A tryptophan, in company with histidines and phenylalanines, marks the largely helical site considered here. The target is a hemerythrin-like domain-containing protein from unclassified Spirochaetota, possibly a single domain of it, and the binder is a 64-residue minibinder with three helices. All structures and binding outcomes below are computed, and none is measured.

Target sequence: MPFVEWKDELSVGVQSIDAQHKNLLGIINELHDAMQHGKGKDALFSVFEKMSQYADEHFTYEEKILTDHNYPLLAGQKAQHEEFTRKAEEFKEGFDSGRALISVSVLDFLRDWWVSHIAQSDKKYASFLEGKDVK

Starting binder: SMSRKEKLSKLSSLVRDLLDDDDDSEETLREIIDFIRENFNSPMAKFFILAVLVIAAAKAALNQ

Computed backbone of the complex, before any changes:
């Protein structure tokens, strides 16, 4: 069973965006596999490169749509940013104190945050695009 | 000013440095987070900070 599964409830109703999200979930599963099997730094860099490529594709697409349709930023993203920042500081404190962050809890947070981000931000975004010719 | 492509390439270079650094990742990680905050908008910055933290955690696990 994969670490994170695509479920139809994650669909935002835009095929191109859903494909990008499915790709991201695949990357998260690849990262989980690399951590579980103790894969080395080259494998971790490869996963980061895939994350970078995803981000470039997804956010370039979003920037174009926001510009083309003058979409306002959502207040919910601020709350997610604040929680993300707090959690990032918790992970950094564990690292700084010499207690190595144990892989599963960080990856659980990544999975849960991205699923929540898809469900909250990108669905509202796709709802804004309803009735617009977006591929 | 740097283009999006140049920013992504620099970020990848910094992440490679983080992964190649055997001993002191804290300073490199701090540099990466600062670079992300200065160079990417909020949605991308959030994504990259999380990604880098997960990569740093995975690297730390390899050293155990």
């Amino acid at each position: 069973m994969p670490f994170v599964e695509w479920k139809d409830e994650l669909s935002v109703g835009v095929q191109s965006i859903d494909a990008q999200h499915k790709n991201l979930l695949g990357i998260i599963n690849e990262l989980h596999d690399a951590m579980q099997h103790g894969k080395g730094k080259d494998a971790l860099f490869s996963v980061f490169e895939k994350m970078s490529q995803y981000a470039d594709e997804h956010f370039t697409y979003e920037e174009k749509i926001l510009t083309d349709h003058n979409y306002p930023l959502l207040a919910g993203q601020k709350a997610q940013h604040e929680e993300f920042t707090r959690k990032a500081e918790e992970f950094k404190e564990g690292f700084d104190s010499g207690r190595a962050l144990i892989s599963v809890s960080v990856l659980d947070f990544l999975r849960d945050w991205w699923v929540s981000h898809i469900a909250q931000s990108d669905k509202k975004y796709a709802s804004f695009l309803e009735g617009k010719d977006v591929k | 000013s740097m283009s999006r492509k140049e920013k992504l390439s620099k970020l990848s270079s910094l992440v490679r440095d983080l992964l190649d650094d055997d001993d002191d990742s804290e300073e490199t990680l701090r540099e990466i987070i600062d670079f992300i905050r200065e160079n990417f908008n909020s949605p991308m910055a959030k994504f990259f900070i999380l990604a880098v933290l997960v990569i740093a955690a995975a690297k730390a696990a390899l050293n155990q």

Each step mutates the current lead, initially the starting binder, and is compared with it. Mutated residues belong to the binder, and the partners they touch belong to the target.

## Step 1: Positions 19 and 26

The first mutations are Leu19 to Ala and Glu26 to Gln. The leucine rests on Leu44 and Phe45, and the glutamate lies against Phe95 and the like-charged Asp96. The variant is predicted to bind far more weakly, with no reliable placement. Removing a charge repulsion should help, so the lost leucine packing is the likelier cause.

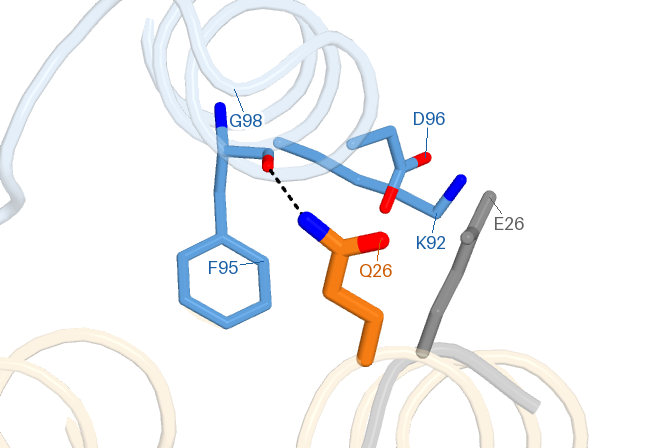
Glu26 to Gln near target Phe95 and Asp96, with the old side chain gray, the new one orange and target residues blue. Dashes in these pictures mark polar contacts in a single prediction; the text follows the consensus of the predictions, so the two can differ.

## Step 2: Positions 50 and 53

Leu50, nestled among Phe84, Phe109, Leu110, Trp113 and Trp114, becomes Ala, while Leu53, on Ala88, becomes Glu. The predicted effect is strongly negative. No dependable complex emerges, plausibly because one mutation empties a hydrophobic pocket and the other puts a charge beside it.

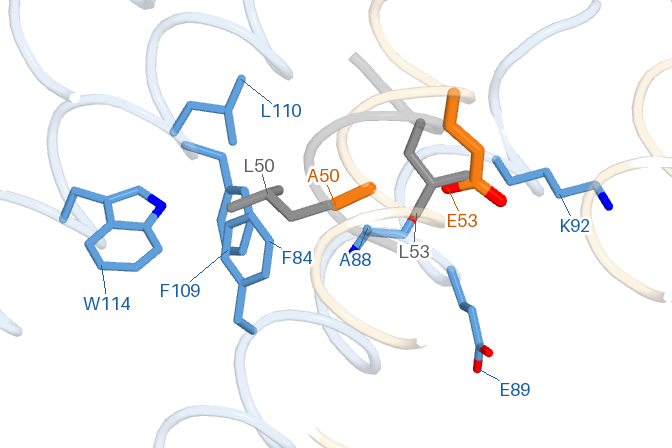
Leu50 to Ala and Leu53 to Glu, with target Phe84, Ala88, Phe109 and Leu110.

## Step 3: Positions 49 and 51

Ile49 to Met alters a residue with no lasting partner, and Ala51 to Asn one that grazes Phe48, Met51 and Trp114. A weaker binder is expected. The methionine just reaches Lys92, and the asparagine presses on target Met51, where its amide may suit the oily surroundings poorly.

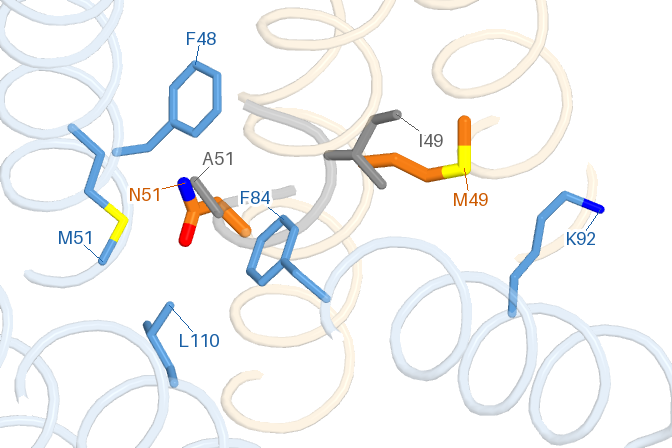
Ala51 to Asn and Ile49 to Met, with target Phe48, Met51 and Lys92.

## Step 4: Position 64

Gln64 to Ala trims the last residue, which brushes Ile102. Predicted binding is essentially unchanged, and the starting binder remains the current lead. Alanine makes no regular contact, suggesting that this side chain contributes little.

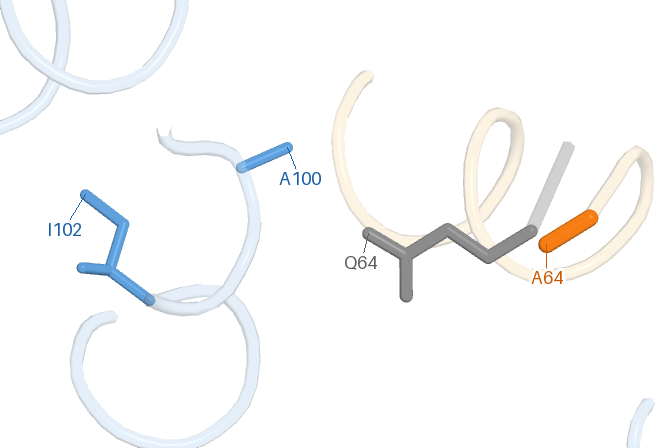
Gln64 to Ala beside target Ala100 and Ile102.

## Step 5: Positions 26 and 53

Glu26 to Lys reverses the charge facing Asp96, and Leu53 to Trp enlarges the side chain on Ala88. The predicted effect is neutral, so neither is kept. Lysine forms a salt bridge with Asp96 and tryptophan reaches Phe91 and Lys92, but the loss of binder Asp20's bridge to Lys41 may offset them.

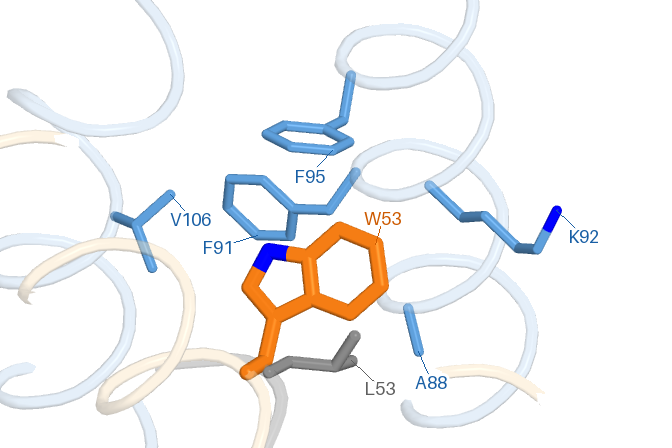
Leu53 to Trp among target Ala88, Phe91 and Lys92.

## Step 6: Positions 8 and 16

Leu8 lies against Asp56, and Arg16 pairs with Asp42 while covering Phe45. With Leu8 to Asp and Arg16 to Met, the design is expected to be a much weaker binder. Its position becomes uncertain, perhaps because one mutation brings like charges together and the other removes a salt bridge.

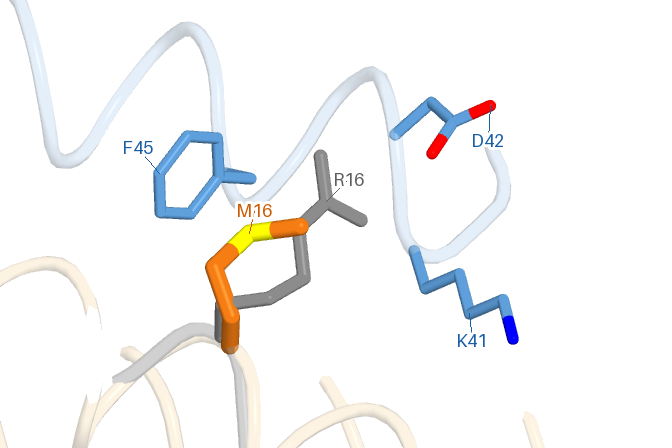
Arg16 to Met, overlaid on the earlier pose, with target Lys41, Asp42 and Phe45.

## Step 7: Positions 30 and 46

Arg30 to Ser removes a positive charge near Lys92, and Lys46 to Glu replaces a residue touching His81. This variant is predicted to bind more tightly and becomes the current lead. Serine hydrogen-bonds to Lys92, while glutamate hydrogen-bonds to His81 and lies against Phe84 and Trp113. Relieved repulsion and better polar pairing could both contribute.

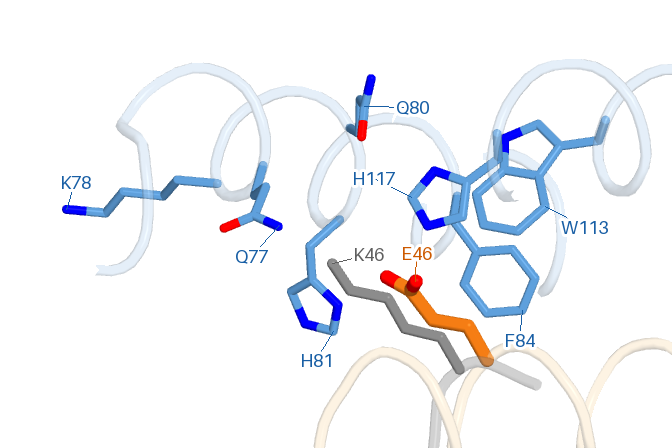
Lys46 to Glu, with target His81, Phe84 and Trp113.

## Step 8: Positions 19 and 54

Leu19 to Asn changes the residue on Lys41, Leu44 and Phe45, and Val54 to Asn the one on Leu31, Val106 and Leu107. Binding is predicted to be far weaker, and no trustworthy arrangement results. Both amides would face mostly nonpolar patches that probably cannot satisfy their hydrogen bonds.

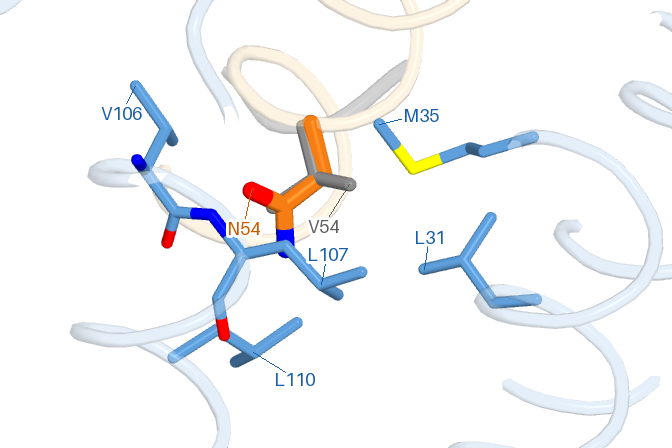
Val54 to Asn, overlaid on the earlier pose, with target Leu31, Val106 and Leu107.

## Step 9: Positions 11 and 54

Leu11, which touches target Phe48, becomes Phe, and Val54, against Leu31, Val106 and Leu107, becomes Ala. The predicted effect is positive, and both mutations enter the current lead. The new ring still meets Phe48, while alanine keeps only Val106. Aromatic packing or reduced crowding may help, though the contacts do not settle which.

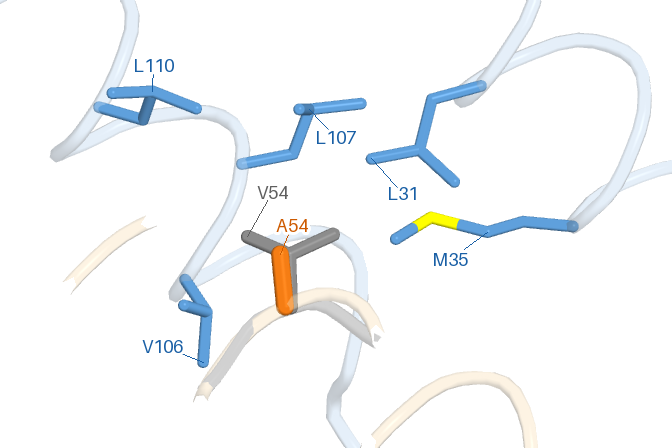
Val54 to Ala, with target Leu31, Val106 and Leu107.

## Step 10: Position 55

Ile55 to Tyr puts a ring where a branched chain meets Leu44 and Phe48. The result is inferior by the score. Tyrosine adds Leu31 and hydrogen bonds to the backbone of Leu44 and Phe48, yet binder Phe47 loses Tyr54 and binder Ala58 loses Leu44. Its bulk may disturb the seating of the helix.

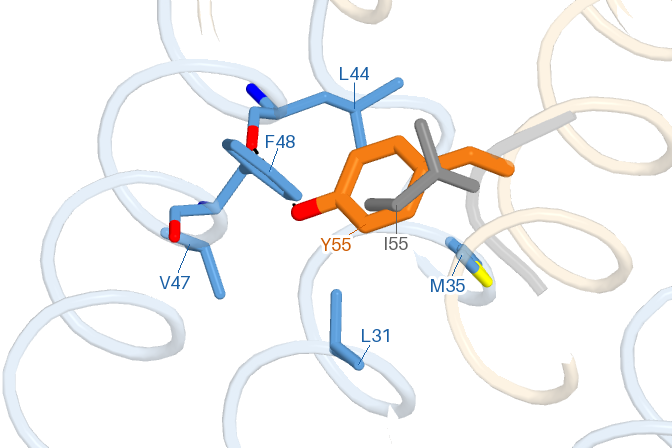
Ile55 to Tyr among target Leu31, Leu44 and Phe48.

## Step 11: Positions 11 and 55

Phe11 to Tyr and Ile55 to Ser each add a hydroxyl at a position touching target Phe48, with the isoleucine also on Leu44. A far weaker binder is expected, and its placement is unresolved. This patch probably disfavors polar groups, and serine would also leave a gap.

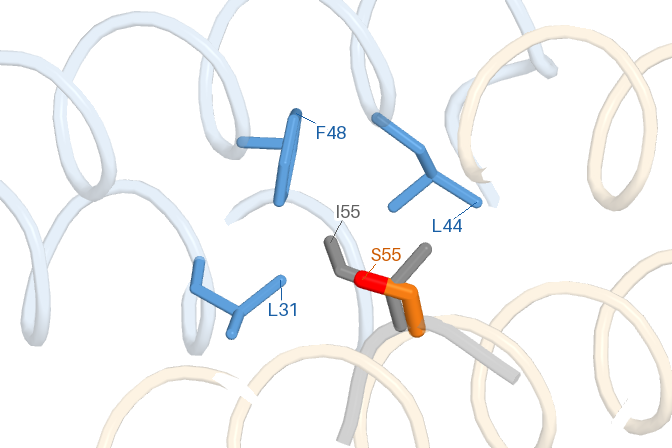
Ile55 to Ser, overlaid on the earlier pose, with target Leu31, Leu44 and Phe48.

## Step 12: Positions 48 and 60

The binder's own Phe48, on Ser52 and Ala55, becomes Tyr, and Ala60, skimming Phe95, becomes Gly. The design is predicted to bind more weakly. Tyrosine keeps both partners and glycine has none. The hydroxyl may be awkward to accommodate, or glycine may loosen the helix.

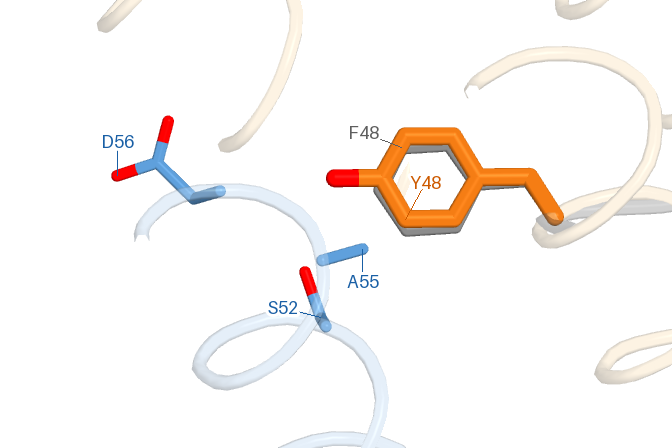
Binder Phe48 to Tyr, with target Ser52, Ala55 and Asp56.

## Step 13: Positions 26 and 47

Glu26 to Lys, beside Asp96, now accompanies Phe47 to Pro. The phenylalanine is surrounded by Leu24, Met51, Tyr54, Ala55, Phe59, Leu110 and Trp113. The predicted effect is sharply negative. Lysine hydrogen-bonds to the Asp96 backbone, and proline reaches only Phe59, Trp113 and Trp114. Since Lys26 was tolerated in step 5, the likely cause is proline, which vacates the pocket and can distort a helix.

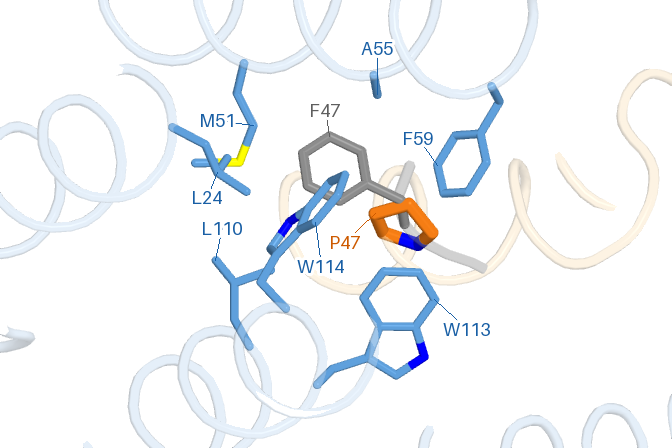
Phe47 to Pro, with target Leu24, Met51, Phe59 and Trp113.

## Step 14: Positions 11 and 12

Phe11 to Ile changes the contact with target Phe48, and Ser12 to Leu removes a hydrogen bond to Glu49. The variant is expected to bind about as well and is not adopted. Isoleucine retains Phe48, while leucine spreads over Phe45, Phe48 and Glu49, perhaps compensating for the lost bond.

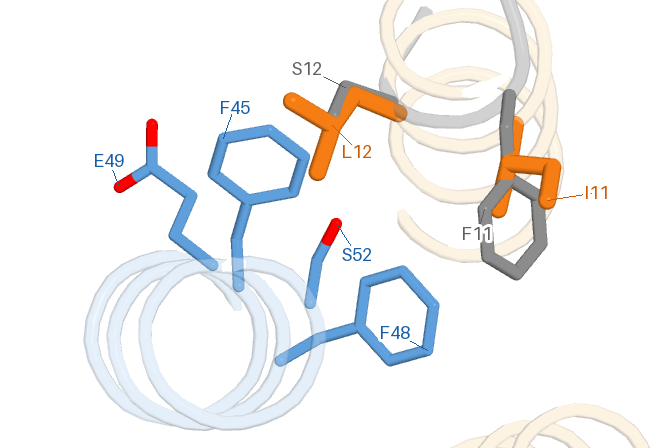
Ser12 to Leu and Phe11 to Ile, with target Phe45, Phe48 and Glu49.

## Step 15: Position 61

Ala61 to Glu lengthens a residue with no consistent partner. The design is expected to be a stronger binder and takes over as the current lead. Glutamate hydrogen-bonds to both the backbone and side chain of Ser103, probably securing the end of the third helix.

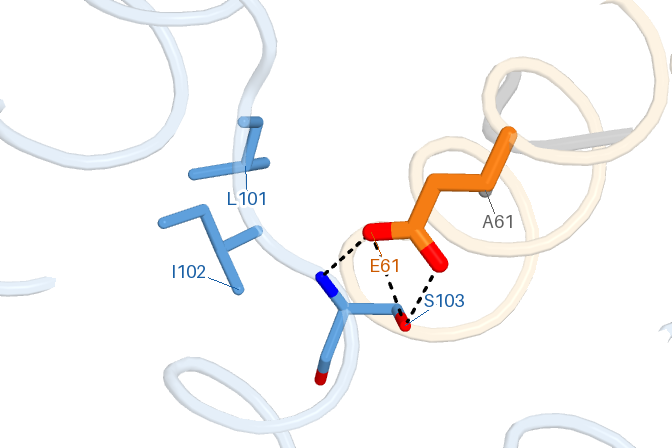
Ala61 to Glu beside target Leu101, Ile102 and Ser103.

## Step 16: Positions 46 and 61

Glu46 to Lys and Glu61 to Tyr replace the acids hydrogen-bonded to His81 and Trp113, and to Ser103, respectively. The variant is far inferior by the score. Lysine touches only Phe84, and tyrosine leans on Met35 and Ser103. The loss of hydrogen bonds at both sites is the probable reason.

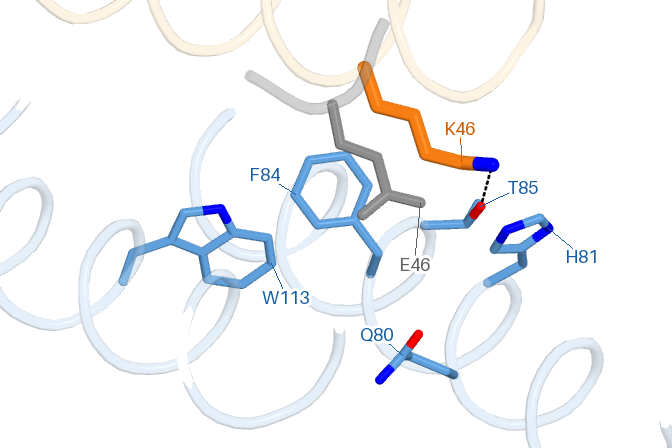
Glu46 to Lys, with target His81, Phe84 and Trp113.

## Step 17: Positions 16 and 24

Arg16 to Pro affects the contacts with Asp42 and Phe45, while Asp24 to Glu extends a loop residue that grazes Phe95. Much weaker binding is predicted. Proline scarcely reaches Lys41, glutamate finds no stable partner, and the binder shifts, pulling its Arg4 from Asp56, Thr60 and Glu63. Proline probably costs both the salt bridge and regular helical geometry.

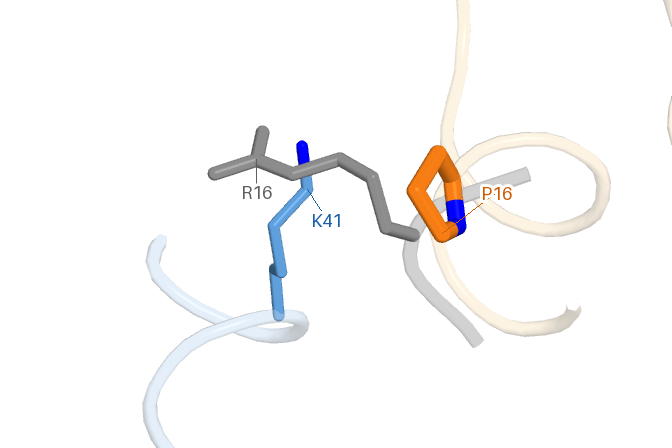
Arg16 to Pro near target Lys41, with the old binder overlaid on the new pose.

## Step 18: Positions 46 and 62

Glu46 to Asp shortens the acid bonded to His81 and Trp113, and Leu62 to Tyr changes the residue lying along Gly38, Lys39 and Gly40. The predicted effect is negative. Aspartate keeps its hydrogen bond to His81 but not to Trp113, and tyrosine touches only Gly38. Either loss could be responsible.

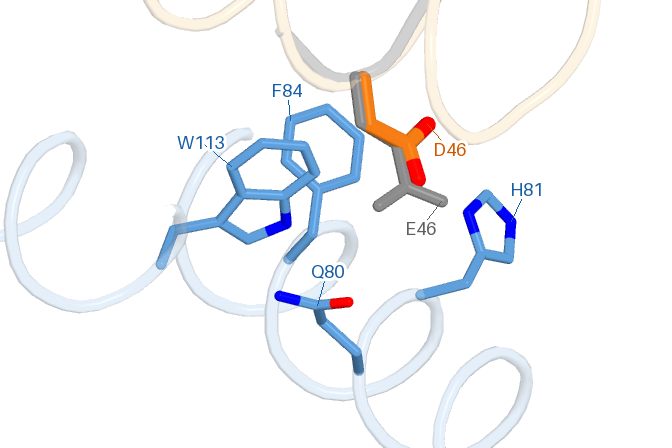
Glu46 to Asp, with target His81, Phe84 and Trp113.

## The resulting design

The best design is that of step 15, carrying Leu11 to Phe, Arg30 to Ser, Lys46 to Glu, Val54 to Ala and Ala61 to Glu. It is predicted to bind far more tightly than the starting binder, with a confidently modelled interface.

Final binder: SMSRKEKLSKFSSLVRDLLDDDDDSEETLSEIIDFIRENFNSPMAEFFILAVLAIAAAKAELNQ

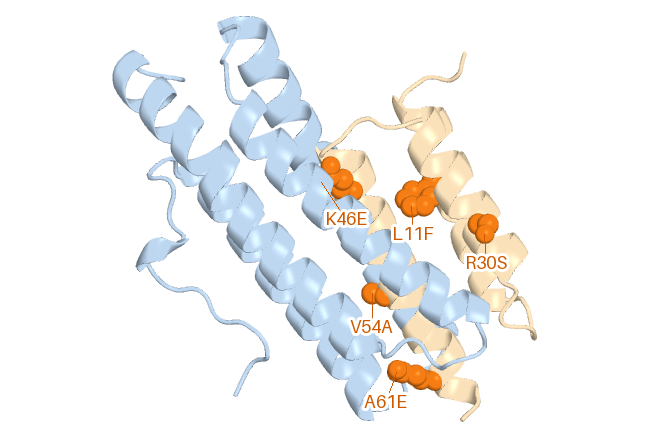
The final complex, with the target pale blue, the binder pale orange and the mutated side chains as orange spheres.

The predictions favor a hydrophobic core on the binder's third helix, with Phe47 and Leu50 filling the pockets around target Trp113, a small nonpolar residue at 54 and a medium aliphatic one at 55. The first helix should cover target Leu44, Phe45 and Phe48 with nonpolar residues at 11, 15 and 19, while its Arg4 and Arg16 pair with target acids.

Around this core, they favor Glu46 facing target His81 and Trp113, Ser30 facing target Lys92, and Glu61 facing target Ser103. Of the retained mutations, only Glu61 is tested alone. They argue against prolines within these helices, polar groups on the oily patches, shrinking the large anchors and excess bulk at binder position 55.